# Nanobody changes against bacterial ribosomal protein bS16

The target, bacterial small ribosomal subunit protein bS16: MLKIRLSRAGKKNMPFFRVVLTEHTAAAKHGYKEVLGFYNPLTKEFKIKDVEKVKEYLSKGVQFSPRVEKLVKINNISL

The starting nanobody (VHH): QVQLVESGGGLVQAGGSLRLSCAASGSTFRDLTMGWYRQAPGKERELVAAIGSSNGNTYYADSVKGRFTISRDNAKNTVYLQMNSLKPEDTAVYYCAAAYMFNGDQYWGQGTQVTVSS

Predicted complex (target, then binder):
Amino acid sequence: MLKIRLSRAGKKNMPFFRVVLTEHTAAAKHGYKEVLGFYNPLTKEFKIKDVEKVKEYLSKGVQFSPRVEKLVKINNISL
Amino acid sequence: QVQLVESGGGLVQAGGSLRLSCAASGSTFRDLTMGWYRQAPGKERELVAAIGSSNGNTYYADSVKGRFTISRDNAKNTVYLQMNSLKPEDTAVYYCAAAYMFNGDQYWGQGTQVTVSS
């Protein structure tokens, strides 16, 4: 089962997350298949690289993790 | 491969002002989240301010809110820290830092000394 979730990428003093497509069964550090965007928690910058691609994944039954779902809503991303 | 060079540090009396600059090269500046960190002797390096790559949102540590302003000039590939109402507690080495938005790679300058005398 594929999900869209955050994957930690930054260091302790410079946090950063990737928005990733991943398999549920994989270990977090080795499990993602595609980078779909990013989130910077210091500046609250949240971006999806290709909204149309994400729409296609959603139409195929891929689900957001709770954290990504919240960020999409807060940032008014049209999906 | 981003290179960061700080300037503008120096000695200043309490209550004074300094403007730090950080010139970036080697990558697309617009894709970098920029920040300023400082480290006083015997203390851990702490985040002072940050500015977003595309949205321009800023972050300030509570200890500098209202006194420091971060800004960026994308045409000059430069980030600034305007430091007003300086206190002796602001004495530190100030480091420019960058994070590339698409992969989170991090880059650090070599630092510039700021000394605030009473």

The modelled site on the target combined strand residues, including R18, G37, F38, N40, E45 and K47, with loop residues such as N13, M14, F16, L42, T43 and K49. It offered a mix of hydrophobic, polar and charged groups. Numbering runs sequentially along each chain and follows no antibody scheme.

All structures and binding outcomes here were computed, and none was measured. Each design was compared with the baseline, meaning the best design up to that point. At first this was the starting nanobody, which the model could not place reliably on the target.

## In and around CDR3

Q106Y ranked about level with the baseline. It replaced a polar amide with a larger aromatic side chain, but neither version had a dependable position on the target, so no contacts could be assigned.

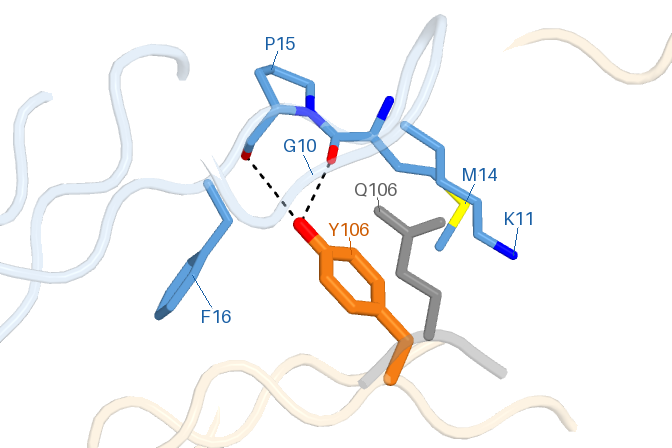
Q106Y with target G10, K11, M14, P15 and F16, showing the old side chain in gray, the new one in orange and target residues in blue. Here and below, any dashes link polar atoms that lie close in one sampled model; only those that persist from model to model count as bonds in the text.

F102Y left predicted binding essentially unchanged. With a hydroxyl added to this CDR3 ring, the nanobody's placement remained uncertain.

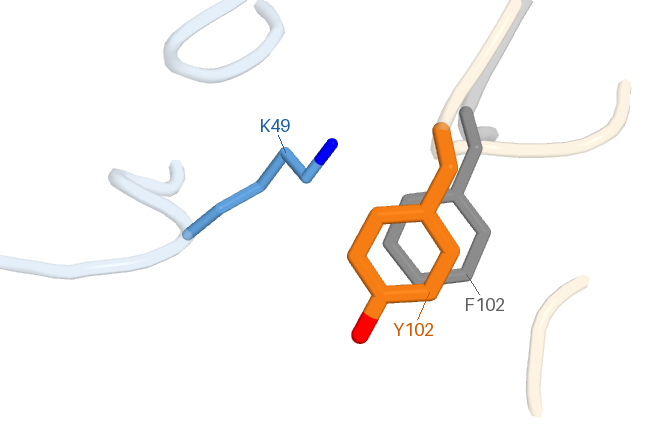
F102Y with target K49.

F102A also made little difference to the prediction. Removing the ring had no evident cost, though without a defined interface this said little about what the position could contribute.

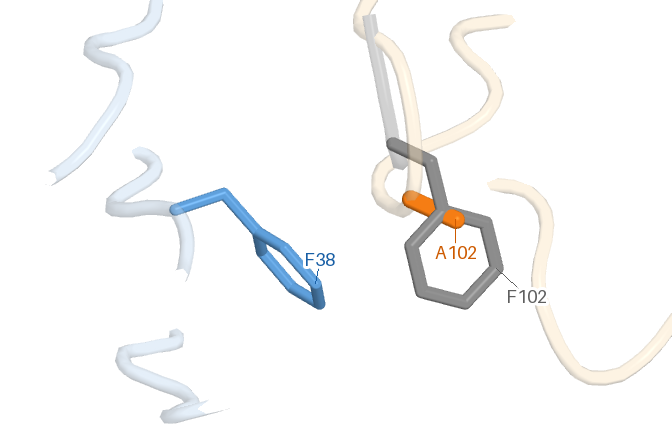
F102A with target F38.

Y100R came out about even with the baseline. Trading an aromatic side chain for a long, positively charged one produced no trustworthy binding mode.

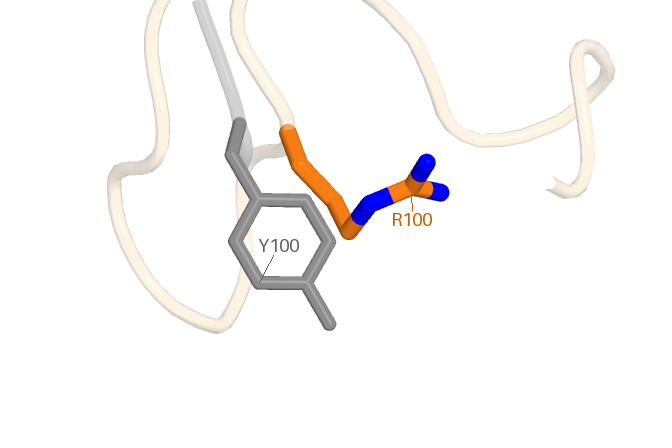
Y100R, with no target residue near enough to draw.

With A99N, predicted affinity stayed roughly where it was. Asparagine offered hydrogen bonding groups that alanine lacked, yet the model still settled on no clear arrangement.

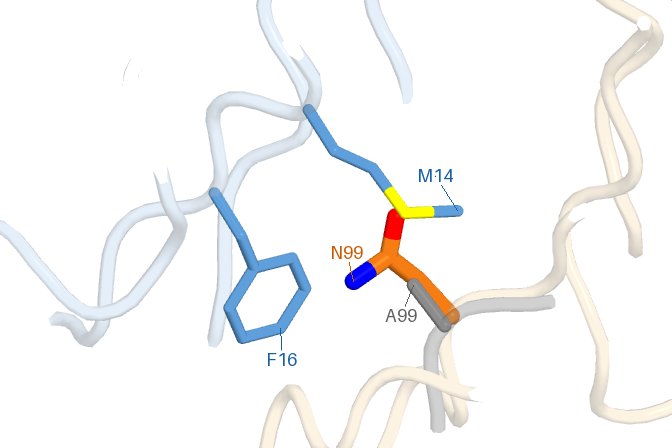
A99N with target M14 and F16.

A98M ranked about the same too. A longer hydrophobic side chain at the base of CDR3 did not resolve the placement, and the starting sequence remained the baseline.

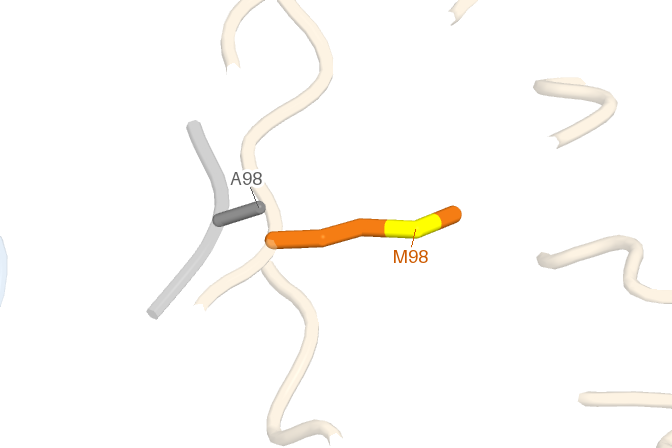
A98M, with no target residue within drawing range.

A99R/F102W came out ahead in the prediction and became the baseline. Where the old alanine and phenylalanine had no assignable partners, binder R99 now hydrogen bonded to the backbone of target M14 and lay against target F16. Binder W102 rested against target K47 and K49.

Arginine can donate hydrogen bonds at long reach while lying along an aromatic ring, and tryptophan's broad face suits the hydrocarbon stems and positive tips of lysines. That may explain why this pair helped when A99N, F102Y and F102A had not. Because the changes arrived together, neither could be credited alone.

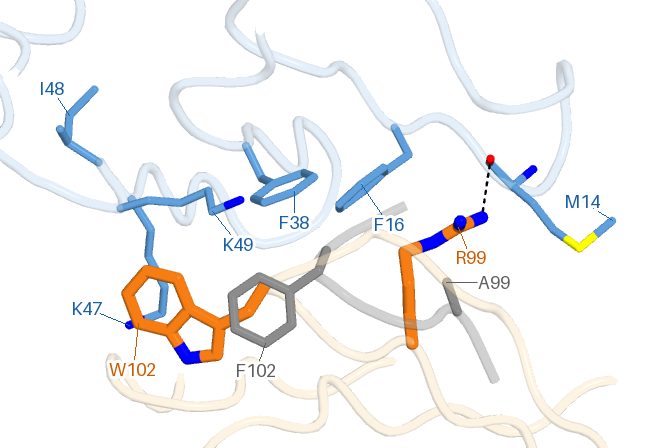
A99R/F102W with target M14, F16, F38, K47, I48 and K49.

## The CDR2 and CDR3 loops

N55Y, in CDR2, was predicted to weaken binding. Binder N55 had hydrogen bonded to the backbone of target T43 and sat against target E45. With tyrosine there, the complex could no longer be modelled with confidence. The bulky ring may have fitted poorly or disturbed the loop's shape, and asparagine stayed.

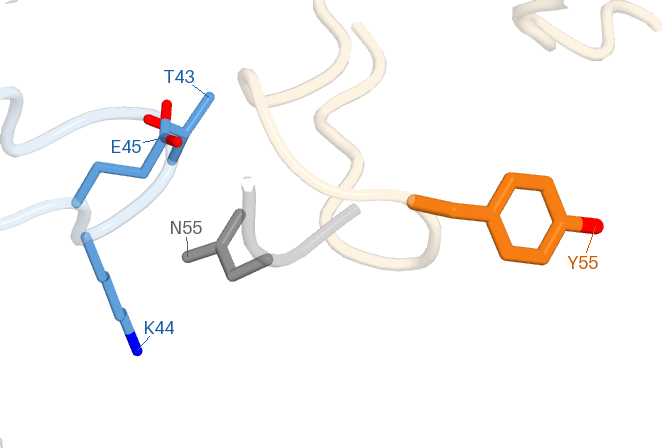
N55Y laid onto the baseline's pose, with target T43, K44 and E45.

W102F/Q106D was a poorer predicted binder than the baseline. Binder W102 had contacted target K47 and K49, and binder Q106 had leaned on target M14, but the new design had no reliable placement. The smaller ring, the negative charge beside a methionine, or both could have been responsible. Neither change was kept.

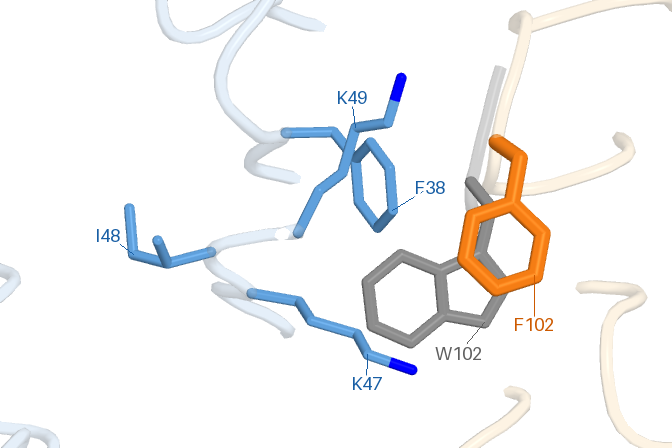
W102F with target F38, K47, I48 and K49.

With N57S, predicted affinity fell, and the change was dropped. Binder N57 had both touched target T43 and hydrogen bonded to its backbone. Serine kept the contact but lost the bond, probably because it was too short.

The effects spread further. Binder N55 lost its own bond to the target T43 backbone, and binder W102 lost contact with target K47. Binder M101 gained contact with target F38, and the backbone of binder N103 bonded to target R18, but these additions apparently did not make up the difference.

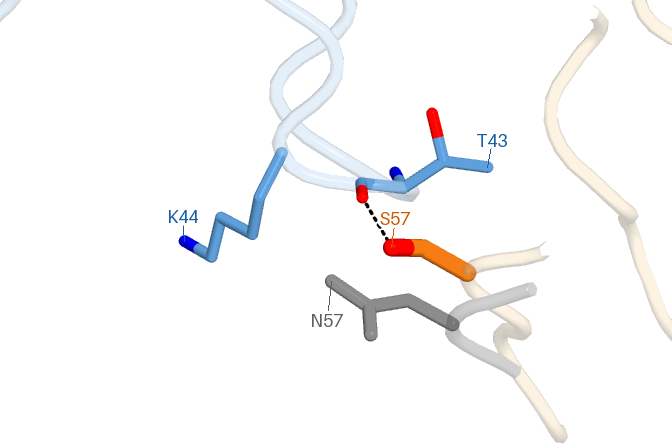
N57S with target T43 and K44.

## CDR1

T33I ranked higher and was carried forward. The binder's threonine had hydrogen bonded to target E45, whereas isoleucine nestled against target F16 and F38. Both side chains are beta-branched, but isoleucine is larger and entirely nonpolar, which plausibly made it a better partner for those aromatic rings.

Binder M101 again met target F38, and the backbone of binder N103 again bonded to target R18. Since those contacts had also appeared in the lower-ranked N57S design, they were no guarantee of improvement. The likely lesson was that covering hydrophobic surface can be worth giving up a hydrogen bond.

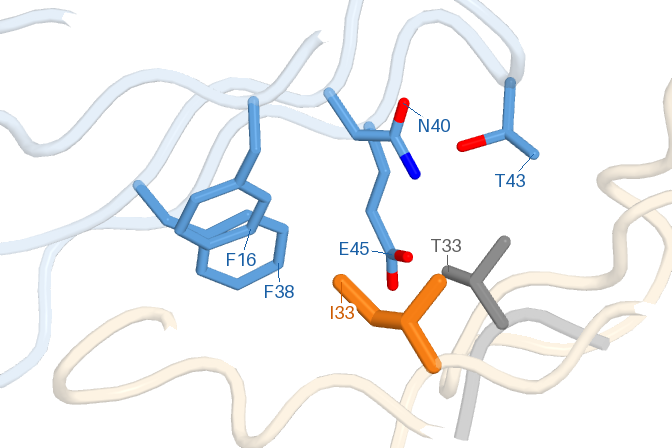
T33I with target F16, F38, N40, T43 and E45.

## The middle of CDR3

W102F, now made alone, came out far behind in the prediction. In this baseline, binder W102 lay across target G37, F38 and K49. With phenylalanine, the model lost its confident placement of the nanobody.

This design isolated position 102 and showed that an aromatic ring as such was not enough. Glycine leaves the target's backbone exposed, and the larger indole may have covered that flat spot while also reaching the nearby side chains. Tryptophan was retained.

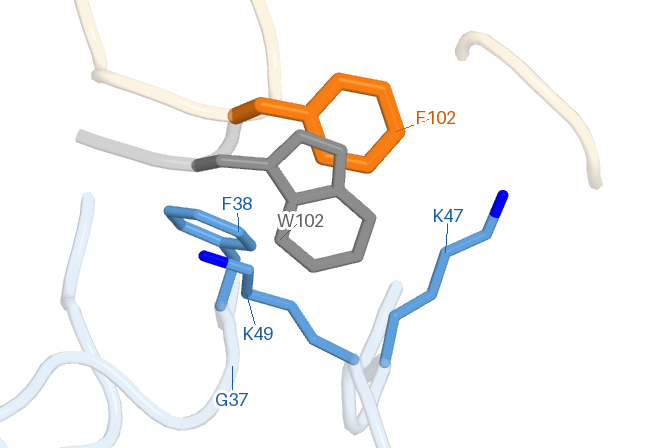
W102F with target G37, F38, K47 and K49.

G104F was predicted to weaken binding sharply and was discarded. Binder G104 had only grazed target F16, and the phenylalanine version had no dependable binding mode. Such a slight contact hardly explained the loss. There may have been no room for a ring, or CDR3 may have needed backbone angles that glycine adopts most easily.

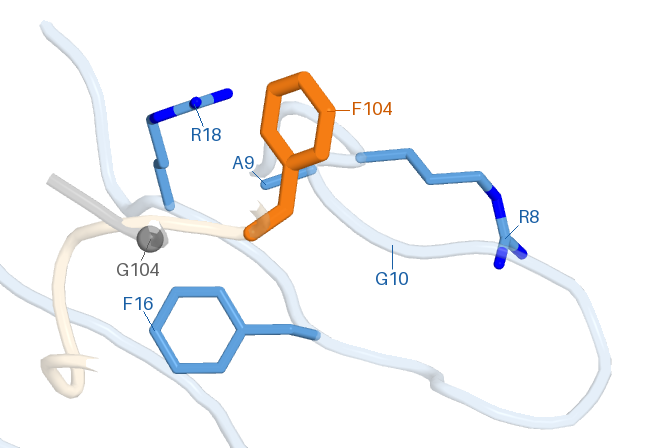
G104F laid onto the baseline's pose, with target R8, A9, G10, F16 and R18.

## Along CDR2

Predicted affinity rose with A50N, which joined the baseline. The binder's alanine had made only glancing contact with target L42 and T43. Asparagine reached further, hydrogen bonding to target N40 and fitting against target L42. It seemed to fill underused space while giving the target's amide a polar partner.

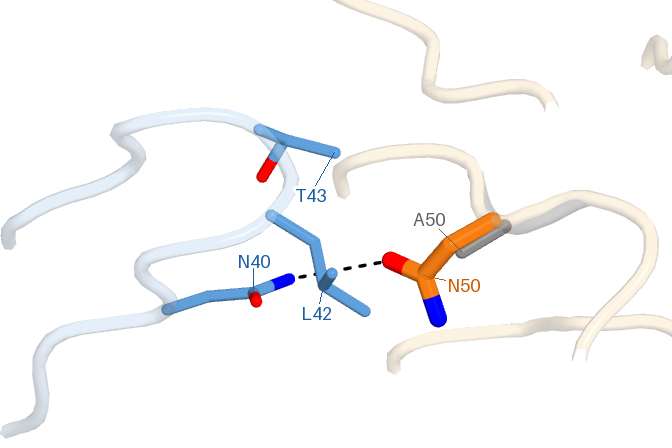
A50N with target N40, L42 and T43.

T58V was a better predicted binder and was also kept. Valine has nearly the shape of threonine, with a methyl in place of the hydroxyl, and each merely brushed target T43. Direct contacts therefore did not explain the gain.

Elsewhere in CDR2, binder S53 gained a hydrogen bond to target K47, and binder N57 came against target E45. Meanwhile binder S54 lost its backbone and side-chain bonds to that glutamate, and binder N55 lost contact with it. Valine's preference for strand conformations may have shifted how the loop sat, though that remained an inference.

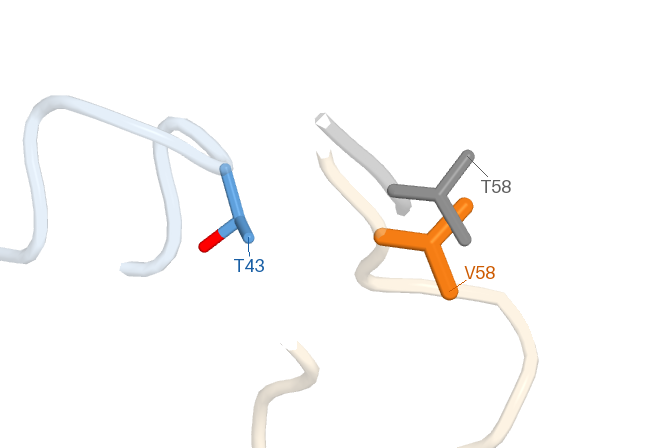
T58V with target T43.

N55G ranked far lower and was not kept. Binder N55 had no consistent target contact in this baseline, yet with glycine the nanobody could not be placed reliably, so lost contacts offered no explanation. Taken with N55Y, the result suggested that asparagine helped hold CDR2 in shape in a way that neither a large ring nor a flexible glycine could.

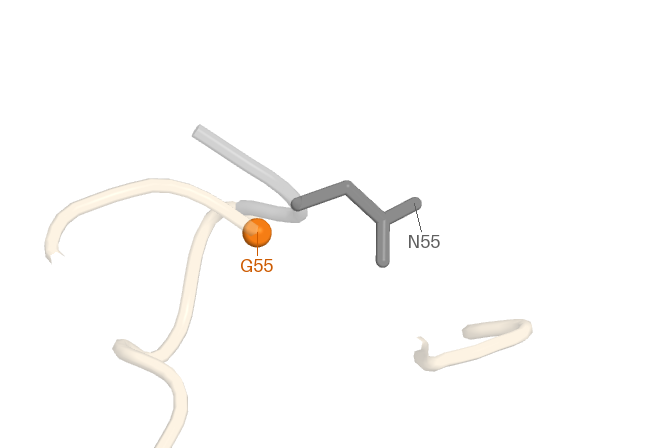
N55G laid onto the baseline's pose, with no target residue near enough to draw.

## The whole interface

The best design overall carried T33I/A50N/T58V/A99R/F102W. It ranked far higher than the starting nanobody, and its interface was predicted with confidence.

Its sequence: QVQLVESGGGLVQAGGSLRLSCAASGSTFRDLIMGWYRQAPGKERELVANIGSSNGNVYYADSVKGRFTISRDNAKNTVYLQMNSLKPEDTAVYYCAARYMWNGDQYWGQGTQVTVSS

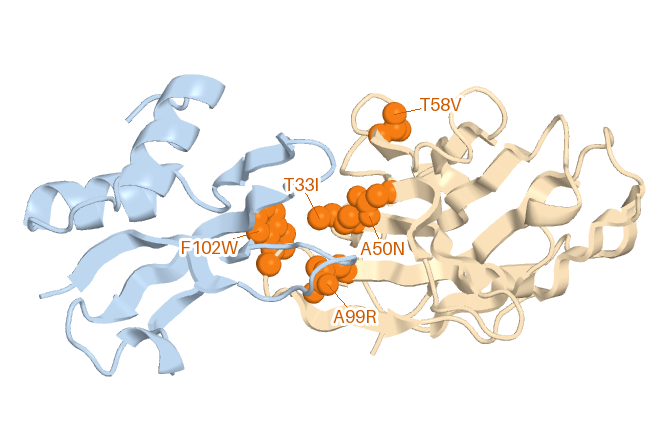
The final complex, with the target in pale blue, the binder in pale orange and side chains that differ from the start as orange spheres.

The predictions favored a binder that covered the target's exposed hydrophobic residues. That meant a branched nonpolar side chain at binder position 33 against target F16 and F38, with binder M101 also on F38, and a tryptophan at 102 spanning target G37, F38 and K49. Arginine at binder position 99 reached target F16 and the M14 backbone, although its contribution was never isolated. Unchanged residues completed the cover: binder L47 and Y59 met target L42, while binder Y37 and W108 met target M14, with Y37 also bonding to the backbone of target N13.

Around that core, the predictions favored polar groups placed to reach a partner. Binder N50 bonded to target N40, binder S53 to target E45 and K47, and the backbone of binder N103 to target R18. They also favored binder N55, V58 and G104, which had little or no steady target contact and may have supported loop shape.

The binder changes to avoid, according to the predictions, were shrinking W102 to phenylalanine, putting a bulky ring at G104, shortening N57 to serine, and replacing N55 with either tyrosine or glycine.